Substitutions in a nanobody designed against Legionella KdsC

The target is the 3-deoxy-D-manno-octulosonate 8-phosphate phosphatase KdsC from Legionella.

Target sequence: MSNLTTKTKINDPIQRASKIKCLICDLDGVMTDGSIYMSQSGFDLKVLNALDGVGINMLIKNDIKFAILTTSEISSITHHLERFGVICYTGLSDKLPSYYHLKEELQLDDEAIAYCGDDLPDLCVMSRVGLSIAVANAVVQVKEISHWQTKKEGGHGAVREVCEFILSAQNKLESTIEDYYRRTA

Starting nanobody sequence: EVQLLESGGGEVQPGGSLRLSCAASGFEDPIYDMSWYRQAPGKQREWVSTIFRYISTDYAESVKGRFTISRDNAKNTLYLQMSSLRAEDTAVYYCATLNRAPGSSSGVVHMYWGQGTLVTVKP

In silico complex, binder last:
């Protein structure tokens, strides 16, 4: 029954976003602008955008999980990521094992997961998720398979834009912003 | 301390069978996935099979129908039943899992590896 009635569906990013329980982001090129700051001492520097942090907090307040899947080693920023209550997979060149581990831990199907990416290593997960999102700076191959594209670039508020898009599609954005007028406990 | 201990490797004739085991200990979080990888001499490590806590399994195409992965959740032990072995199956077999470091307050997940067990299929 269902197999015959679904063979040509129109892409509806808002409908897809209404189902999301977890947002996954790549780190480099999505949460950062993709710049690599290298030193001979082994010190790694990542530049994140504070707007994204508030966006992630808004998701978490609405019981939407947030995870980072990165091929990078992230020891320099692990402490900061802990403050957001995020799940972070690091140091794996193949993102599929991390994607499946996350699904098992959260007990979520593909349809409930959004992935925001910028580059070719993201394709394997983006082709599977219920909502695939390309940042404005993404390579053409990532944009071609995405259900939605941000106007902002990675490292410059793209993740914040995604967070707001999801909450708006779920009719939660306005109420979440209203909470910021109140004193925090 | 985190530990993944493989056993059961050895020499076998073509067409033979072996059963590998991997005992996992020291993790504080649930073990959601357990995997076998293998590395033949001079080659890159390759994925063989994964079993998930909630009953699904997956296999590399080269081993489907010949290898069976299973786990005993009470003992945190992973198994690989290998049958119809071929010379190309000769490799060091590694147990692997994704988990958080014990005692860590971070949400950071790493892949942990065992030391490996050698399987040799005689030519």
């Amino acid at each position: 029954m269902s197999n015959l009635t679904t063979k040509t569906k129109i892409n509806d990013p808002i409908q897809r976003a209404s189902k999301i329980k977890c947002l996954i982001c790549d780190l480099d090129g999505v949460m950062t602008d993709g710049s690599i700051y290298m030193s001979q001492s082994g010190f790694d520097l990542k530049v994140l955008n504070a707007l994204d942090g508030v966006g992630i907090n808004m998701l978490i307040k609405n019981d939407i999980k947030f995870a980072i899947l990165t091929t990078s080693e992230i020891s320099s920023i692990t402490h900061h990521l802990e403050r957001f209550g995020v799940i972070c997979y690091t140091g794996l060149s193949d993102k599929l094992p991390s994607y499946y581990h996350l699904k098992e831990e959260l007990q979520l199907d593909d349809e409930a997961i959004a992935y925001c990416g910028d580059d070719l290593p993201d394709l394997c997960v983006m082709s599977r998720v219920g909502l695939s999102i390309a940042v404005a700076n993404a390579v053409v191959q990532v944009k071609e398979i995405s259900h939605w594209q941000t106007k902002k670039e990675g490292g410059h508020g793209a993740v914040r834009e995604v967070c707001e898009f999801i909450l708006s599609a779920q009719n939660k954005l306005e109420s979440t912003i209203e909470d910021y007028y109140r004193r925090t406990a | 301390e985190v530990q993944l201990l493989e056993s059961g490797g050895g020499e076998v004739q073509p067409g033979g069978s072996l059963r590998l085991s991997c005992a996992a200990s020291g993790f504080e979080d649930p073990i959601y996935d357990m995997s076998w990888y293998r590395q033949a001499p001079g080659k890159q490590r390759e994925w063989v099979s994964t079993i998930f806590r909630y009953i699904s399994t997956d296999y590399a195409e080269s081993v489907k129908g010949r290898f069976t992965i299973s786990r005993d959740n009470a003992k945190n032990t992973l198994y690989l039943q290998m049958s119809s072995l071929r010379a190309e199956d000769t490799a060091v077999y590694y147990c692997a899992t994704l988990n958080r470091a014990p005692g860590s307050s971070s949400g950071v997940v790493h892949m942990y590896w065992g030391q490996g067990t050698l399987v040799t299929v005689k030519p």

All structures and effects described here are computed predictions rather than measurements, and real binding may differ.

D58Y+G107N+V109W leaves the binder's predicted hold on the target looser than that of the starting design, our running best. In CDR2, Y58 gains a contact with target Y100 (residues are numbered sequentially along each chain). In CDR3, N107 and W109 keep their backbone hydrogen bonds to target C88, and the tryptophan also reaches target T90, H101 and E105. However, binder Y54 loses target E104 and Q107, which suggests that the added bulk shifts the binder at the expense of existing contacts.

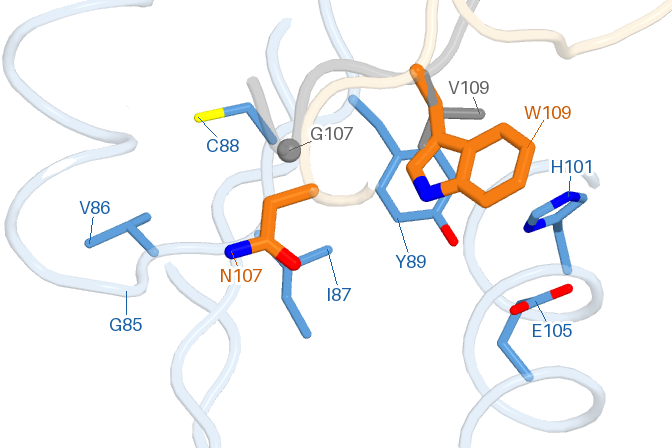
V109W and G107N near target C88, Y89, H101 and E105, with old side chains gray, new ones orange and target residues blue. Throughout, dashed lines are the polar contacts of just the one model drawn; the text counts only contacts that most of the models share.

Predicted binding deteriorates sharply after Y32S+D33S+F52L. In the running best, Y32 of CDR1 lies against target H101, E104 and E105, binder D33 grazes target H101, and F52 of CDR2 rests on target Y100 and E104. The mutant cannot be placed reliably, perhaps because two rings that cover this target helix disappear together.

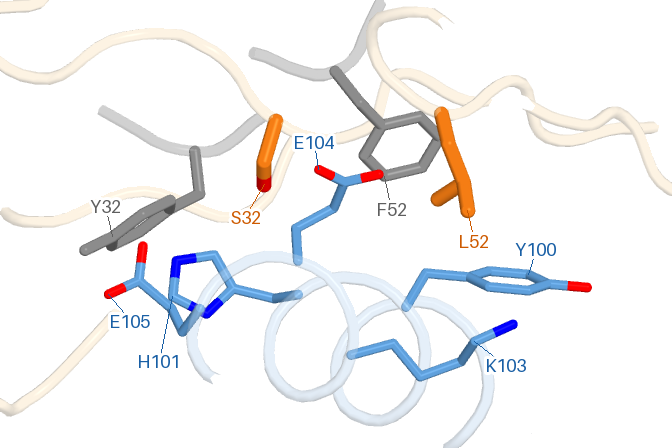
Y32S and F52L beside target Y100, H101, E104 and E105.

Y32N+D33T+V108W greatly weakens predicted binding. The binder again gives up the Y32 ring, while V108 of CDR3, which only brushes target T78, C88 and T90, becomes much larger. No dependable complex emerges, so we cannot separate lost packing from possible crowding.

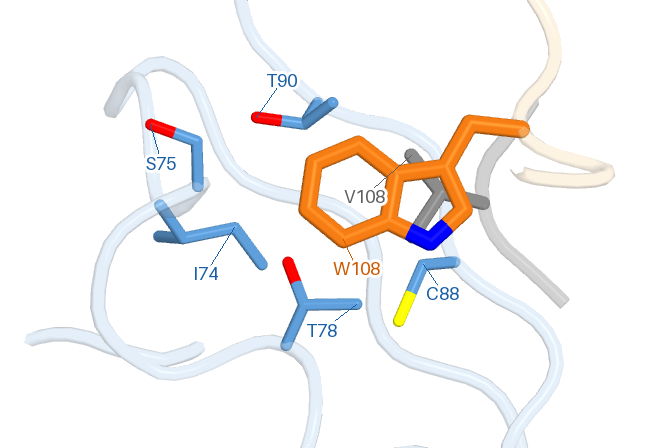
V108W among target S75, T78, C88 and T90.

Y32N+Y54S+M111V leaves the modelled hold far looser. Besides Y32, it shrinks binder Y54, which lies against target E104 and Q107, and M111 of CDR3, which meets target L92. The mutant's position is uncertain, and trimming side chains in all three loops plausibly removes too much contact surface.

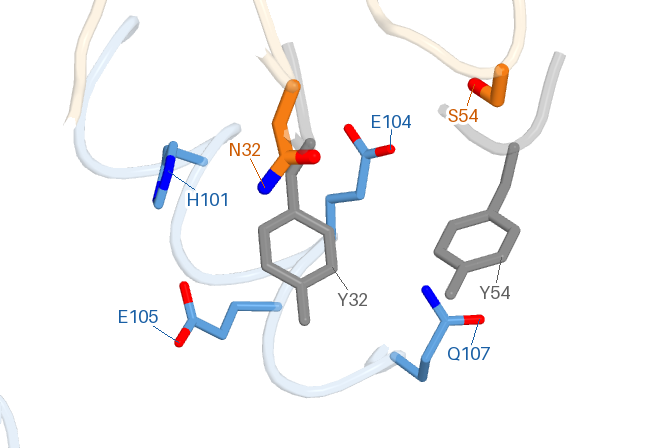
Y32N and Y54S with target H101, E104, E105 and Q107.

Computed binding remains comparable after D33E+S56T+S106G. The longer E33 reaches target H101 more fully, T56 in CDR2 makes no lasting contact, and G106 in CDR3 nearly loses the serine's contact with target E82. Binder Y54 also loses its hydrogen bond to target E104 and its contact with target Q107. Gains and losses may cancel, and the starting design remains the running best.

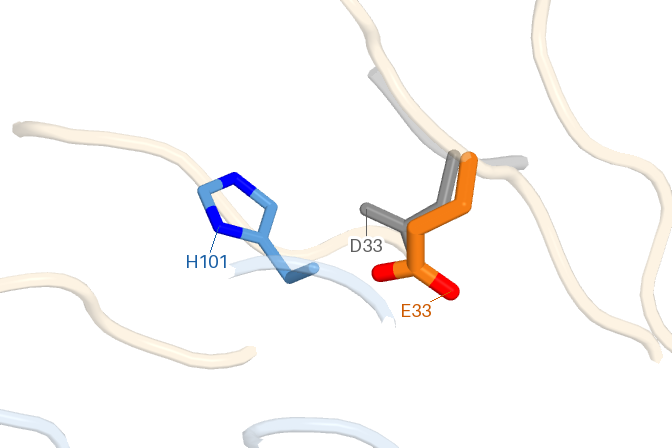
D33E next to target H101.

Y32S+Y54S+I55G weakens predicted binding. S32 only grazes target H101 and E104, S54 has no stable partner, and binder position 55 makes no lasting contact before or after. Binder F52 loses target E104 as well. Serine seems too short to cover the helix as Y32 does, although the other substitutions may contribute.

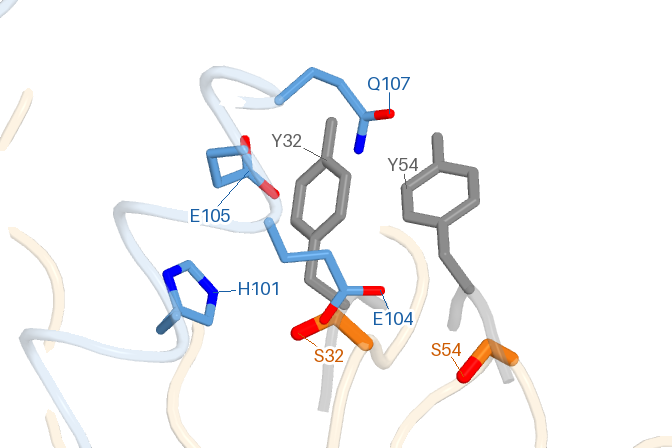
Y32S and Y54S near target H101, E104, E105 and Q107.

Y32S+F52L+V108I leaves the expected hold much looser. Isoleucine adds a little hydrophobic bulk at a position near target T78, while the binder loses both the Y32 and F52 rings. With no trustworthy placement, contacts cannot assign the loss, but Y32S and F52L also occur together in the second mutant, which fares similarly.

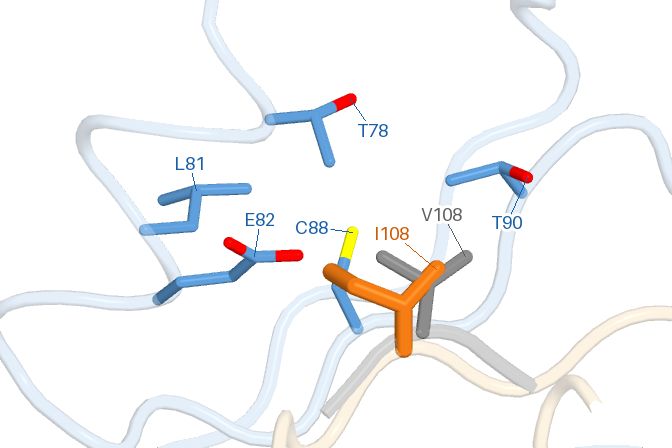
V108I among target T78, L81, E82, C88 and T90.

Modelled binding deteriorates greatly after Y32V+F52W+S106N. Binder position 32 stays hydrophobic, 52 stays aromatic, and 106, beside target E82 in the running best, stays polar. Even so, the mutant finds no convincing position on the target. Size and shape may matter here as much as chemical class, since a branched valine cannot offer the broad face of a ring.

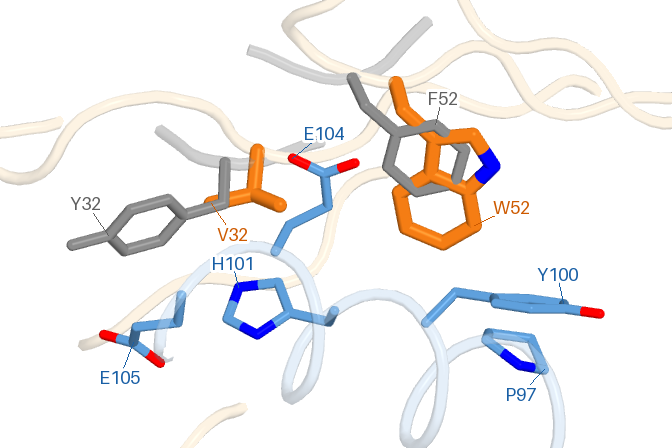
Y32V and F52W with target P97, Y100, H101, E104 and E105.

L98T+R100D+M111Y strongly weakens predicted binding. In CDR3 of the running best, L98 nestles against target P97 and H101, R100 forms a salt bridge with target E105, and M111 touches target L92. The mutant's arrangement is unresolved, but aspartate would put a negative charge near the glutamate, and threonine offers less hydrophobic surface than leucine.

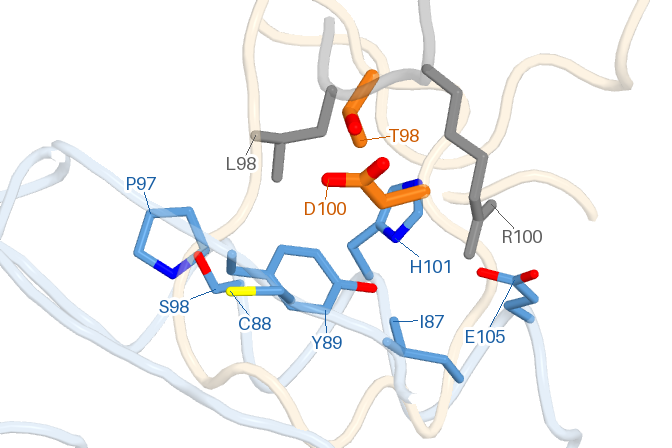
L98T and R100D, laid onto the running best's pose, near target P97, H101 and E105.

Y32S+S56T+V108I leaves the computed hold far looser. This time the contacts can be read. Binder I108 settles against target T78 and L81, and T56, like the serine it replaces, has no lasting partner. S32, however, only skims target H101, E104 and E105, and binder Y54 loses its hydrogen bond to target E104 and its contact with target Q107. Because binder F52 is intact and position 108 gains contact, the missing Y32 ring is the likeliest cause.

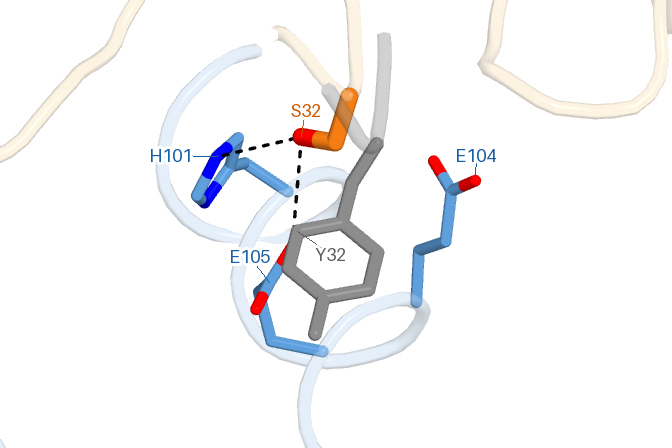
Y32S beside target H101, E104 and E105.

Predicted binding deteriorates severely after Y32G+L98K+G107H. Glycine removes the side chain that covers target H101, E104 and E105, lysine brings a charge to the leucine's place against target P97, and histidine adds bulk where the binder's backbone pairs with target C88. The complex is too uncertain to inspect, but we can infer a cost from disturbing both of the main side chains that rest on target H101.

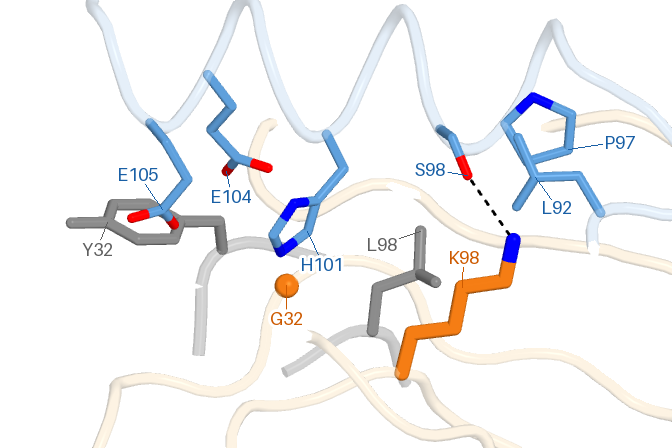
L98K and Y32G near target P97, H101, E104 and E105.

S56Y+R100Q+S106K greatly weakens computed binding. The tyrosine goes to a binder position with no regular target contact. Glutamine can form hydrogen bonds but lacks the charge that pairs binder R100 with target E105. K106 might in principle pair with target E82, but there is no reliable structure to show this. The lost salt bridge is a reasonable suspect, though it is not tested alone.

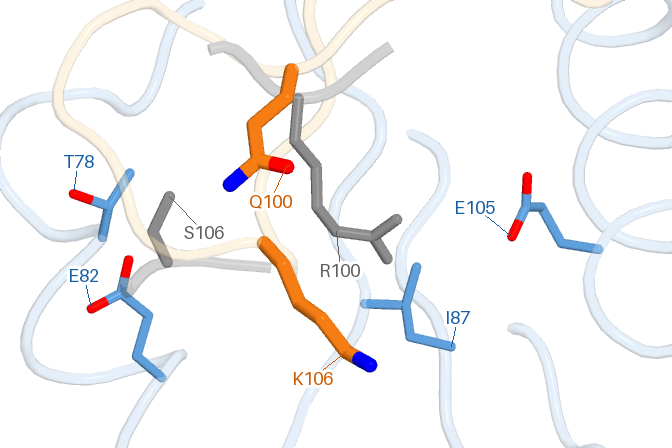
R100Q and S106K with target T78, E82, I87 and E105.

F52R+S106R+V108Y leaves the predicted hold looser. R52 stays against target Y100 but loses target E104, and R106 hardly reaches target E82 despite their opposite charges. Y108 lies against target S75, T78 and T90, with a backbone hydrogen bond to target E82. Elsewhere, binder Y37 gains a hydrogen bond to target D94 and binder R53 a salt bridge with target E104, while binder Y32 loses target E105 and binder Y54 loses target E104. As in the first mutant, new contacts seem not to repay a disturbed fit along the helix.

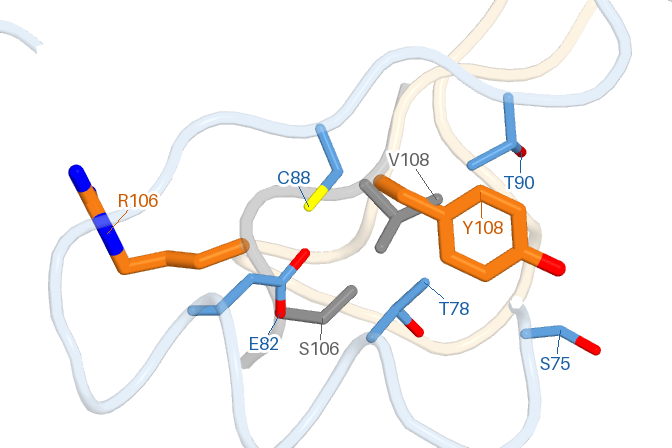
V108Y and S106R among target S75, T78, E82 and T90.

Modelled binding improves after R53K+S105G+G107N, and all three substitutions are carried forward in the new running best. In CDR2, K53 brushes target E104 just as the arginine does. In CDR3, position 105 has no stable contact as either serine or glycine, and N107 keeps the backbone hydrogen bond to target C88. These contacts do not explain the gain. Moving a glycine from position 107 to 105 could help the loop adopt its bound shape, but that is conjecture.

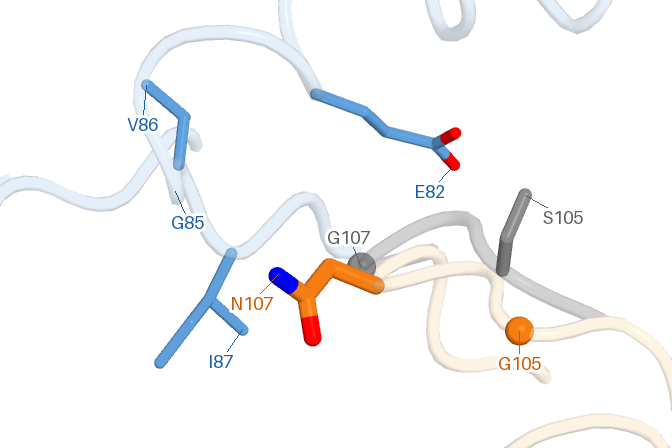
G107N and S105G near target E82, G85, V86 and I87.

D33Y+R100T+V108Y sharply weakens predicted binding relative to the new running best. Large rings replace binder D33, at the edge of target H101, and binder V108, which now rests on target T78. Threonine cannot maintain the salt bridge to target E105. The mutant has no credible placement, so crowding remains possible, but aspartate, glutamine and threonine at binder position 100 have now each accompanied a large loss, which points to a need for the long, positive arginine.

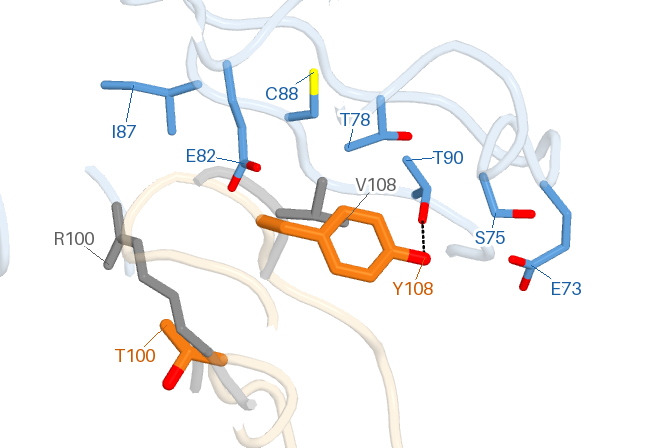
V108Y and R100T with target S75, T78, E82, I87, C88 and T90.

F52L+Y54S+V108I leaves the predicted hold tighter, and this mutant becomes the running best. L52 preserves the contacts with target Y100 and E104, and I108 those with target T78. S54 trades the tyrosine's packing against target E104 and Q107 for backbone and side-chain hydrogen bonds to E104. Binder D33 and K53 now also sit against target H101 and E104, respectively. Smaller side chains may let CDR2 approach the helix more closely, though no single substitution can take the credit. Notice that each also appears in earlier mutants with weaker predicted binding, always alongside a replacement of Y32. A substitution should therefore not be judged by one combination alone.

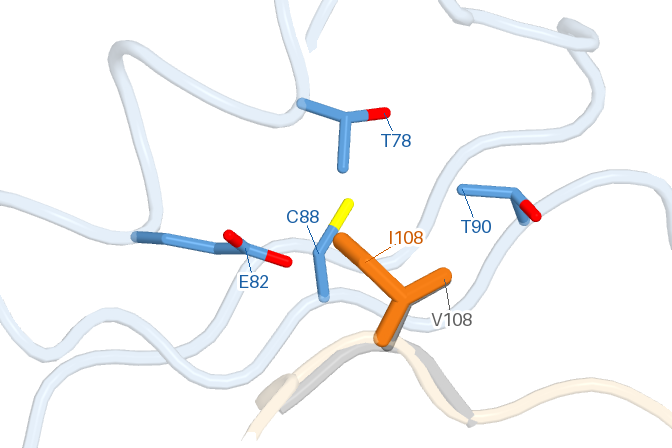
V108I beside target T78, E82, C88 and T90.

The best design overall is the starting nanobody with F52L+R53K+Y54S+S105G+G107N+V108I. It is predicted to bind far better than the start, and its interface is modelled with confidence.

Final nanobody sequence: EVQLLESGGGEVQPGGSLRLSCAASGFEDPIYDMSWYRQAPGKQREWVSTILKSISTDYAESVKGRFTISRDNAKNTLYLQMSSLRAEDTAVYYCATLNRAPGSGSNIVHMYWGQGTLVTVKP

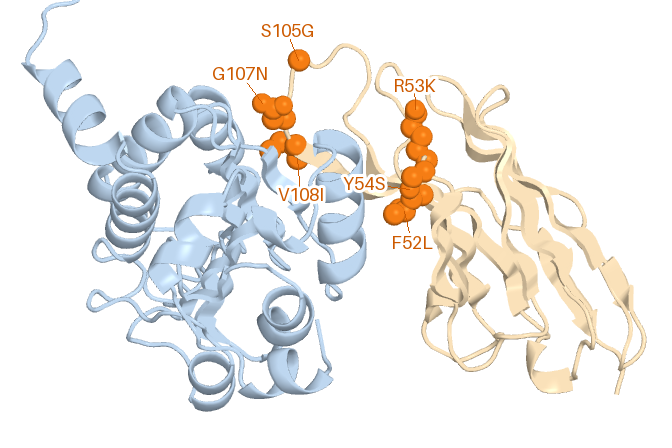
The whole final complex, with the target pale blue, the binder pale orange and the side chains that differ from the start as orange spheres.

The predictions favor a binder that covers the target helix bearing Y100, H101, E104 and E105. They favor a broad tyrosine ring at binder position 32, a hydrophobic leucine at 98 against target Y89, P97 and H101, and a positive arginine at 100 paired with target E105. With these in place, CDR2 needs no ring at 52 or 54: leucine at 52 supplies the packing, while lysine at 53 and a small hydrogen-bonding serine at 54 engage target E104.

Along the target strand, the predictions favor backbone hydrogen bonds from binder positions 107 and 109 to target C88. Around them sit a serine at 106 that bonds to target E82, and moderately sized hydrophobic side chains at 108, 109 and 111, against target T78, Y89 and L92 respectively. Since every mutant combines substitutions, the cautions are inferred from recurring patterns: avoid shrinking binder Y32, making L98 polar or charged, removing the positive charge of R100, or placing bulky aromatic rings at 108 or 109, even where they add contacts.